The target was ribonuclease VapC from a Candidatus Woesearchaeota archaeon.

Target sequence: MKQTDIKCLDSSVWLAYFLEESIEAKKIIEGDDIIVISTLSLFEIKKRILLMKKDPLPALQFAKQRSKILAPGQIITEKAAEISVENKLGAIDSLIYATAEFSKAELITGDNDFRGLQNVKIIA

Starting nanobody, numbered sequentially along the chain: QVQLQESGGGLVQAGGSLRLSCAASGIILSTNITAWYRQTPGKQRERIAIISNRGNKRYVDSVKGRFTISRDDAKNTMYLQMNSLIPEDTAVYYCNLLNFEGGGVDDFWGRGTQVTVSS

Predicted complex (target, then binder):
């Protein structure tokens, strides 16, 4: 049963961790949970850090080292389209949510766009 | 066909040591997330040690400092070195592999090996 401790963390959680802005992100990332990360979240982390005019490599290396990296394949991508329509989520958010669902992971996010969806924990 | 097989369990007196082995066939351990779980009678199975697909090791507090998880990639075998055993370590120990290559997650388990620690 407790194999269900797989967490999928999106870019908002990772960025909050790197900026030392979230106790909950720190607890999860530094804890014992199995963490998965979408390649789309890696894209968002890198983009945000580049916009801050900083070197993204240390943050990306850490997130990749701590996580199992998942890219959406054909099945996840087609399911994400359904999720997007059903829940009025943008393309990237729906792909991340679908990745979490297929990994049997709880999605951890700071993004209120996921509010109301099953198996989501929104952190401040 | 994926198979995980544990060995090395048995009866040991408190303070003793055991090394558990998990041999894998049909799948490569080193590219997957692998872990040891244990189950005591009347309780749910708990994860006690894990190796990520990148080789990082993590332990629950109750075994930290006493147990060491490791992997021999050439033999496709995972180990659990168990030192300073106490009666509370008595359980069936299972090896586990999580594989994400099939578009979701596949969860593979061994049959388990009994460890009994006498006082």
């Amino acid at each position: 049963m407790k194999q269900t401790d797989i967490k999928c963390l999106d870019s908002s959680v990772w960025l909050a961790y790197f900026l030392e802005e979230s106790i909950e992100a720190k607890k999860i990332i530094e804890g014992d949970d199995i963490i998965v990360i979408s390649t789309l979240s890696l894209f968002e982390i890198k983009k945000r850090i580049l916009l801050m005019k900083k070197d993204p490599l240390p943050a990306l290396q850490f997130a990749k080292q701590r996580s199992k990296i998942l890219a959406p394949g054909q099945i996840i991508t087609e399911k994400a389209a359904e999720i997007s329509v059903e829940n009025k989520l943008g393309a990237i958010d729906s792909l991340i949510y679908a990745t979490a669902e297929f990994s049997k992971a709880e999605l951890i996010t700071g993004d209120n766009d996921f509010r109301g969806l099953q198996n989501v924990k929104i952190i401040a | 066909q994926v198979q995980l097989q544990e060995s090395g369990g048995g009866l040991v007196q408190a303070g003793g040591s055991l090394r558990l082995s998990c041999a894998a066939s049909g799948i490569i351990l080193s590219t997957n997330i692998t872990a040891w779980y244990r189950q005591t009678p009347g309780k749910q199975r708990e994860r006690i040690a894990i190796i990520s697909n990148r080789g990082n090791k993590r332990y629950v507090d109750s075994v930290k400092g006493r147990f060491t998880i490791s992997r021999d990639d050439a033999k496709n075998t995972m180990y659990l070195q168990m030192n300073s055993l106490i009666p509370e370590d008595t359980a069936v120990y299972y090896c586990n592999l999580l594989n994400f290559e099939g578009g979701g997650v596949d969860d593979f388990w061994g049959r388990g090996t009994q460890v009994t620690v006498s006082s």

All structures and binding effects here were computed rather than measured, and may be mistaken.

## Variant 1: R58Y+G103S

In the starting binder, the initial reference, CDR2's Arg58 hydrogen-bonded to the target's Gly31 backbone, while CDR3's Gly103 grazed target Ile76 and Phe102. With R58Y+G103S, predicted binding went down. No reliable pose emerged. Losing arginine's hydrogen bond may have outweighed relieving its repulsion with nearby target Arg66.

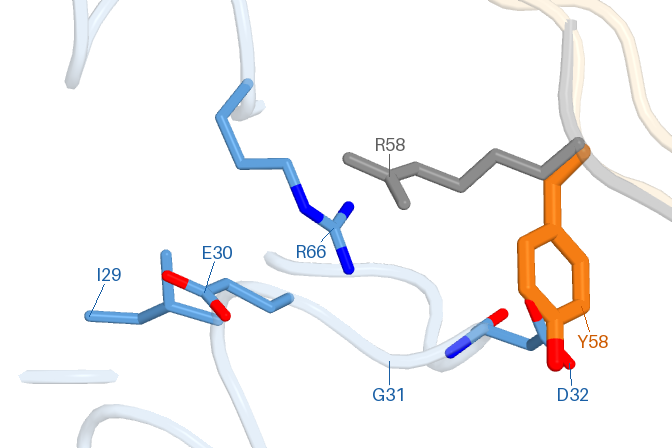
R58Y overlaid on the earlier pose near target Gly31, Asp32 and Arg66, with the old side chain gray, the new one orange and target residues blue. In every panel, a dashed line is a polar contact in that particular model; the text follows the consensus of the predictions, so the two can differ.

## Variant 2: S52A+Y59R

In the binder's CDR2, Ser52 had no consistent target contact and Tyr59 only brushed target Asp32. S52A+Y59R made the binder less sticky in the prediction. The pose was uncertain, and such sparse contacts did not explain the loss.

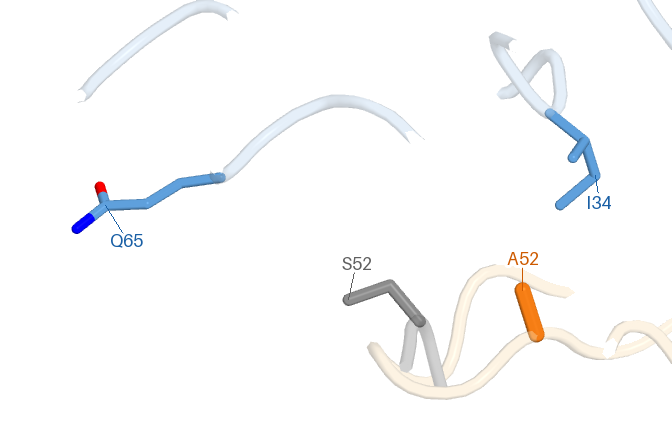
S52A with target Ile34 and Gln65.

## Variant 3: G103R+G104R

Both binder glycines lay lightly against the target's Phe102. Once G103R+G104R was introduced, the modelled interaction weakened. There was no dependable pose, but adjacent bulky, positive side chains may have been hard to fit near target Lys104.

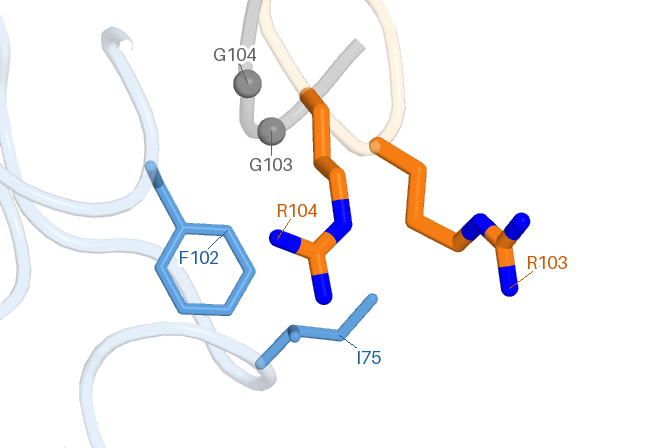
G103R+G104R overlaid on the earlier pose by target Ile75 and Phe102.

## Variant 4: N56S+R58Q

The binder's Asn56 hydrogen-bonded to target Gln65, both side chain and backbone, and its Arg58 to the target's Gly31 backbone. The N56S+R58Q variant was predicted to underperform the reference. It found no convincing pose, perhaps because the shorter replacements could not reach those partners.

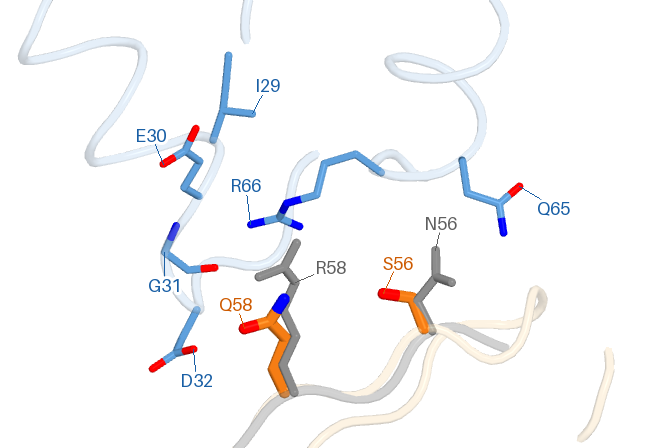
N56S+R58Q overlaid on the earlier pose near target Gly31, Gln65 and Arg66.

## Variant 5: S52P+G104S

Binder Ser52 had no steady partner, and binder Gly104 skimmed target Phe102. With S52P+G104S, computed binding dropped. No trustworthy pose was available to show why, though proline could have distorted CDR2.

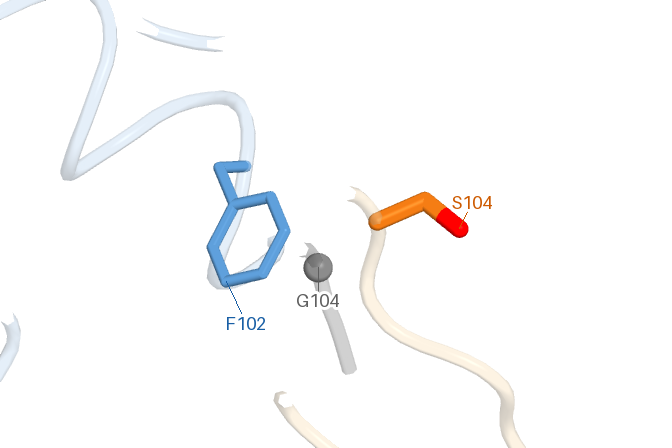
G104S beside target Phe102.

## Variant 6: R54N+G104P

The binder's Arg54 hydrogen-bonded to and lay against target Gln65, while its Gly104 hardly met target Phe102. R54N+G104P rendered the binder stickier in the model, and it became the reference.

The pose shifted, leaving Asn54 just brushing target Lys64 and Gln65, while Pro104 packed against target Phe102. Proline stiffens loops and sits well on aromatic rings, a plausible reason, although removing positive charge near target Lys64 may also have helped.

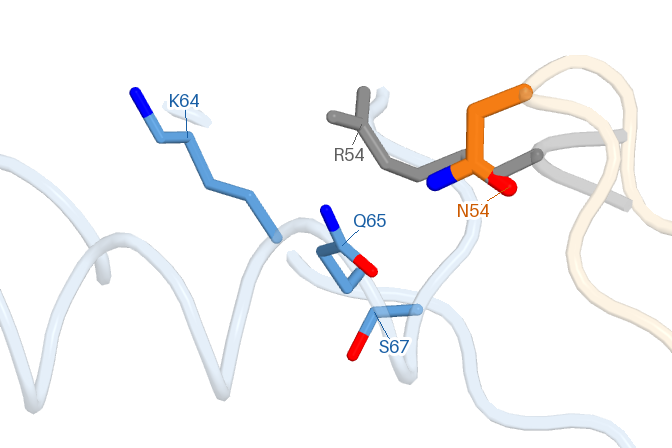
R54N near target Lys64, Gln65 and Ser67.

## Variant 7: G103E+D107E

In CDR3, Gly103 made glancing contact with target Phe102, as Asp107 did with target Thr4. Once G103E+D107E was introduced, the predicted interaction strengthened, and both mutations were carried forward.

Glu103 nestled against target Gly73, Ile75 and Ile76 and hydrogen-bonded to their backbone. This looked like helix capping, in which a carboxylate accepts bonds from exposed NH groups at a helix's start. Glu107, longer than aspartate, hydrogen-bonded to target Thr4, and binder Asn56 regained its bond to the target's Gln65 side chain. Either mutation could have contributed.

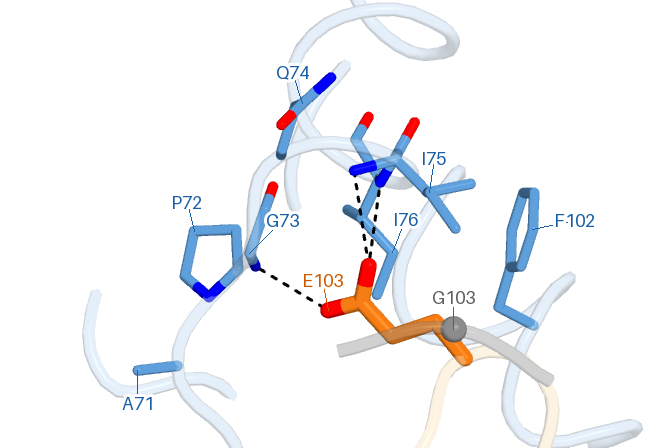
G103E beside target Gly73, Ile75, Ile76 and Phe102.

## Variant 8: N53H+N54R

Binder Asn53 grazed target Lys68, and binder Asn54 by now hydrogen-bonded to the target's Gln65 backbone. The N53H+N54R variant's computed binding paralleled the reference, which was kept.

His53 packed on target Lys68, and Arg54 bonded to the target's Lys64 backbone. Binder Arg47 gained a salt bridge with target Asp5, but binder Arg58 lost a bond to the target's Glu30 backbone. The exchanges apparently balanced out.

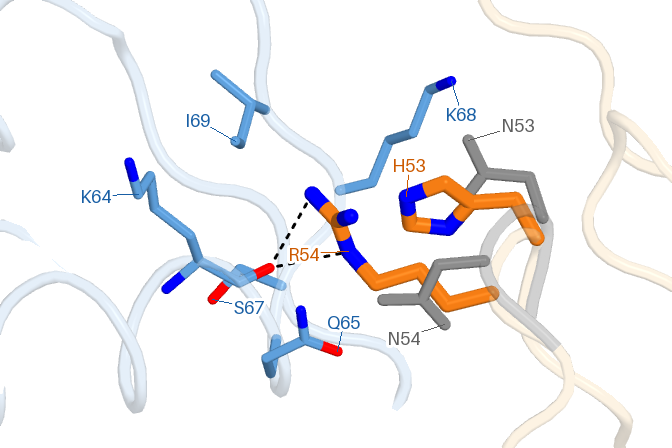
N53H+N54R near target Lys64, Gln65 and Lys68.

## Variant 9: F100A+V105A

CDR3's Phe100 rested on target Val36, Lys68, Leu70 and Ser103. Its Val105 packed on target Ser103 and Lys104 and paired backbone to backbone with target Phe102. With F100A+V105A, predicted binding fell sharply. No credible pose remained, probably because alanines were too small to supply that hydrophobic packing.

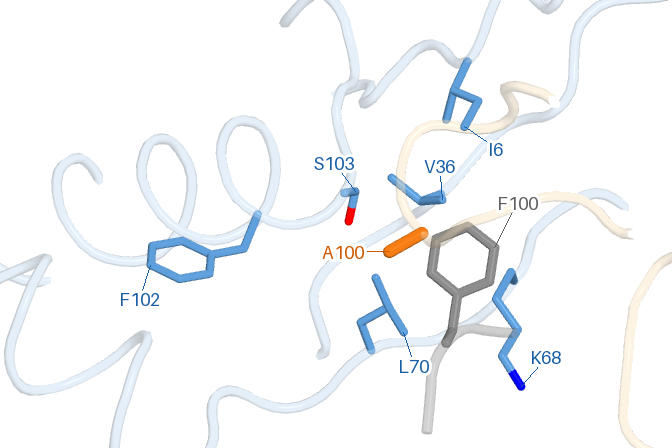
F100A overlaid on the earlier pose among target Val36, Lys68, Leu70 and Ser103.

## Variant 10: N53E+E103L

Binder Asn53 lightly touched target Lys68, while binder Glu103 bonded to the backbone of target Gly73, Ile75 and Ile76. N53E+E103L left the binder about as sticky in the prediction, so the reference stood.

Glu53 formed a salt bridge with target Lys68, and Leu103 packed on target Ile75, Ile76 and Phe102. The salt bridge and nonpolar contact together may have compensated for the lost helix cap.

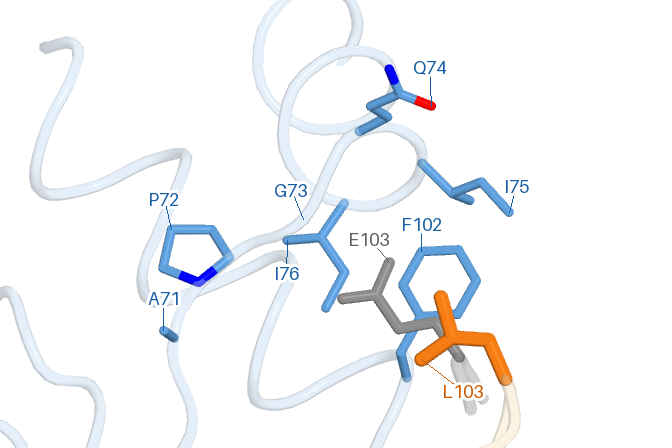
E103L beside target Ile75, Ile76 and Phe102.

## Variant 11: Y59H+F100T

The binder's Tyr59 skimmed target Asp32, and its Phe100 covered the patch around target Val36 and Leu70. Once Y59H+F100T was introduced, the modelled interaction weakened greatly. The pose was unreliable. Small, polar threonine seemed a poor substitute for the ring, echoing the alanine variant, though neither tested position 100 alone.

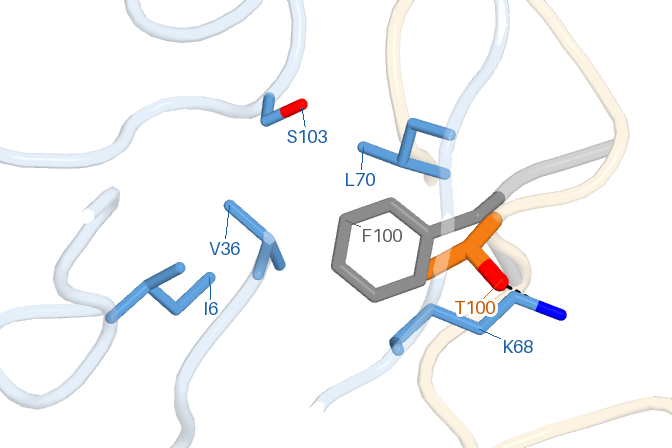
F100T with target Val36, Lys68 and Leu70.

## Variant 12: N56L+E107D

Binder Asn56 hydrogen-bonded to target Gln65, and binder Glu107 to target Thr4. The N56L+E107D variant was predicted to underperform the reference by a wide margin.

The pose moved, and neither new residue held a steady contact. Leucine's side chain cannot hydrogen-bond, and aspartate was probably too short. Binder Arg58 and Val105 also lost packing on target Arg66 and Lys104, respectively.

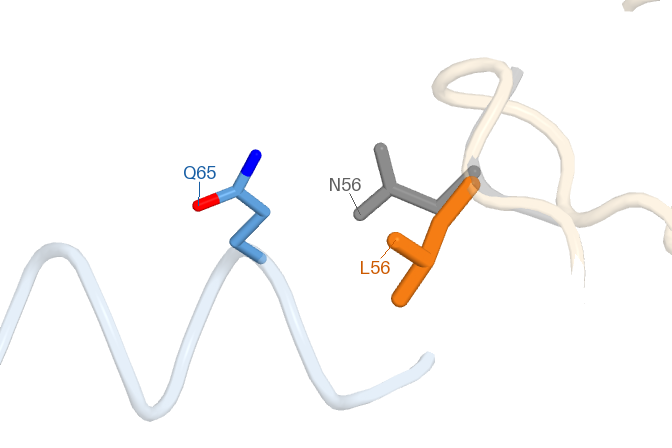
N56L beside target Gln65.

## Variant 13: Y59R+E107P

The binder's Tyr59 brushed target Asp32, and its Glu107 bonded to target Thr4. With Y59R+E107P, computed binding went down steeply. No firm pose appeared. Proline could not keep that hydrogen bond and may have bent CDR3, but Y59R had also featured in an earlier loss.

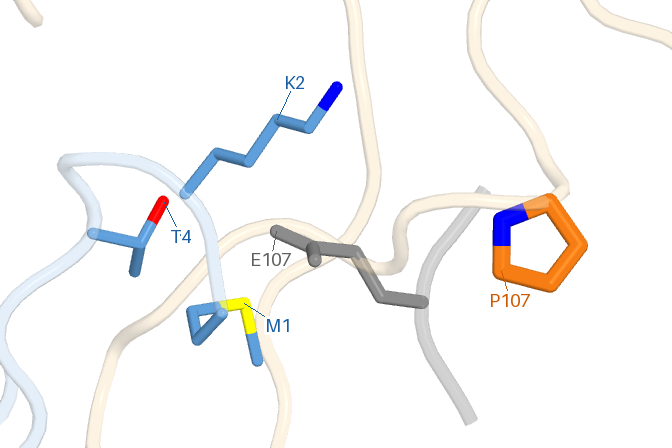
E107P overlaid on the earlier pose near target Met1, Lys2 and Thr4.

## Variant 14: P104T+E107D

Binder Pro104 sat against target Phe102, with binder Glu107 bonded to target Thr4. P104T+E107D made the binder less sticky in the model.

Thr104 only grazed target Phe102, and Asp107 merely brushed target Gln3. Binder Ile33, Asn56 and Phe100 lost contacts too, suggesting that a looser CDR3 unsettled the wider interface.

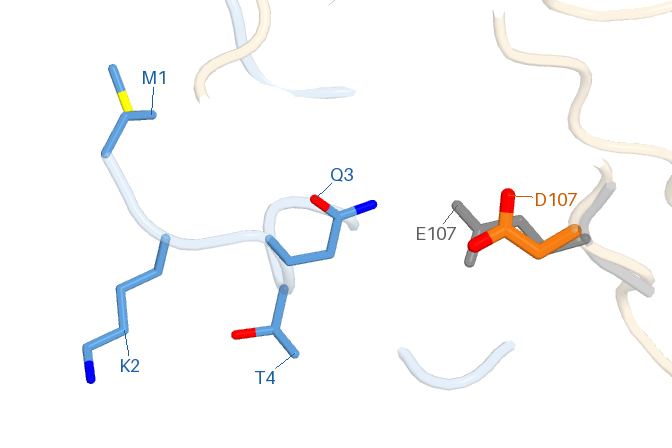
E107D near target Gln3 and Thr4.

## Variant 15: E103V+P104W

The binder's Glu103 capped the target helix at Ile75 and Ile76, and its Pro104 packed on target Phe102. Once E103V+P104W was introduced, the predicted interaction weakened drastically.

Both new residues packed on target Ile76 and Phe102, but the cap vanished, and binder Ile33, Asn56 and Arg58 lost contacts. Since the leucine variant had tolerated losing the cap, tryptophan's bulk, valine's branching or the missing proline may have reshaped the loop.

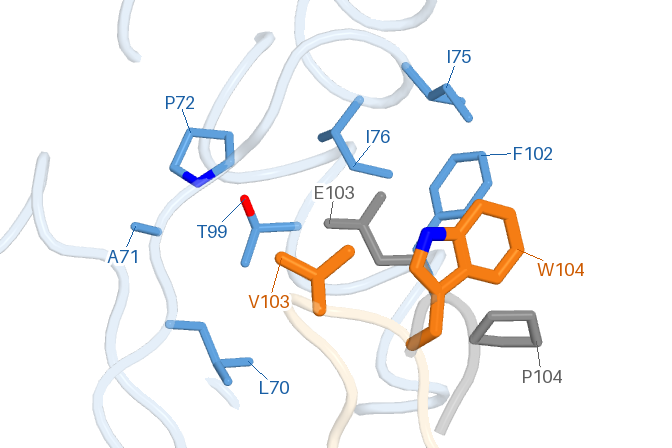
E103V+P104W near target Ile76, Thr99 and Phe102, with the old binder overlaid on the new pose.

## Variant 16: I50V+N53Q

In CDR2, Ile50 packed on target Ile34, and Asn53 hardly reached target Lys68. The I50V+N53Q variant's predicted binding outperformed the reference, and both mutations were kept.

Val50 still packed on target Ile34, while the longer Gln53 lay against target Lys68 and hydrogen-bonded to the target's Ser67 backbone. Binder Arg58 gained packing on target Asp32. These gains presumably outweighed the lost bonds from binder Asn56 to the target's Gln65 side chain and from binder Arg58 to target Glu30.

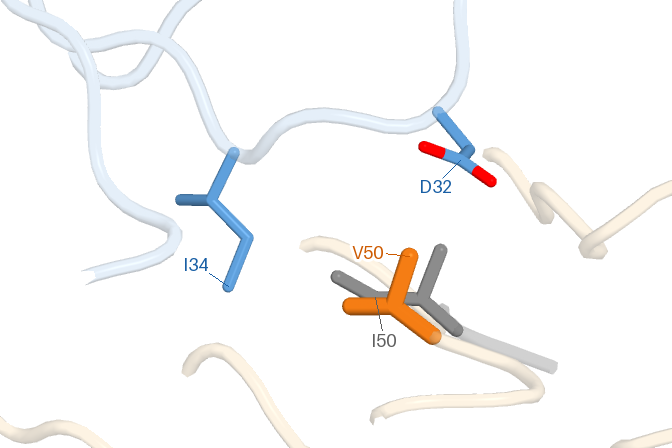
I50V beside target Asp32 and Ile34.

## The final design

The best design carried I50V+N53Q+R54N+G103E+G104P+D107E. It had a confidently modelled interface and was predicted to bind far better than the start.

Final sequence: QVQLQESGGGLVQAGGSLRLSCAASGIILSTNITAWYRQTPGKQRERIAVISQNGNKRYVDSVKGRFTISRDDAKNTMYLQMNSLIPEDTAVYYCNLLNFEGEPVDEFWGRGTQVTVSS

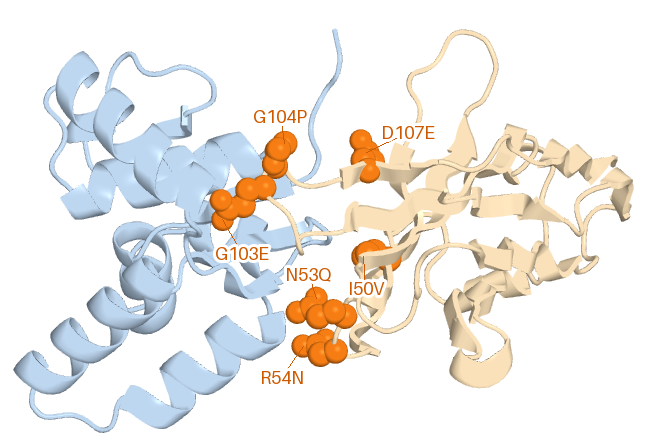
The final complex, with the target pale blue, the binder pale orange and the mutated side chains as orange spheres.

Because mutations came in pairs, individual preferences remained inferences. The predictions favored a hydrophobic center: a large ring at binder position 100 over target Val36 and Leu70, binder Val105 against target Ser103 and Lys104, and aliphatic residues at binder positions 33 and 50 on target Ile34.

Around that center, they favored polar side chains able to reach the target's backbone: binder Gln53 to Ser67, Asn54 and Asn56 to Gln65, Arg58 to Gly31, and Arg47 to Asp32. In CDR3, they favored Glu103 capping the target helix, Pro104 on target Phe102, and glutamate over aspartate or proline at 107. Leucine at 103 was tolerated alongside Glu53.

The changes to avoid, judging by the predicted losses, were shrinking binder Phe100, putting leucine at 56, replacing Arg58 or Tyr59, and crowding positions 103 and 104 with arginine or tryptophan.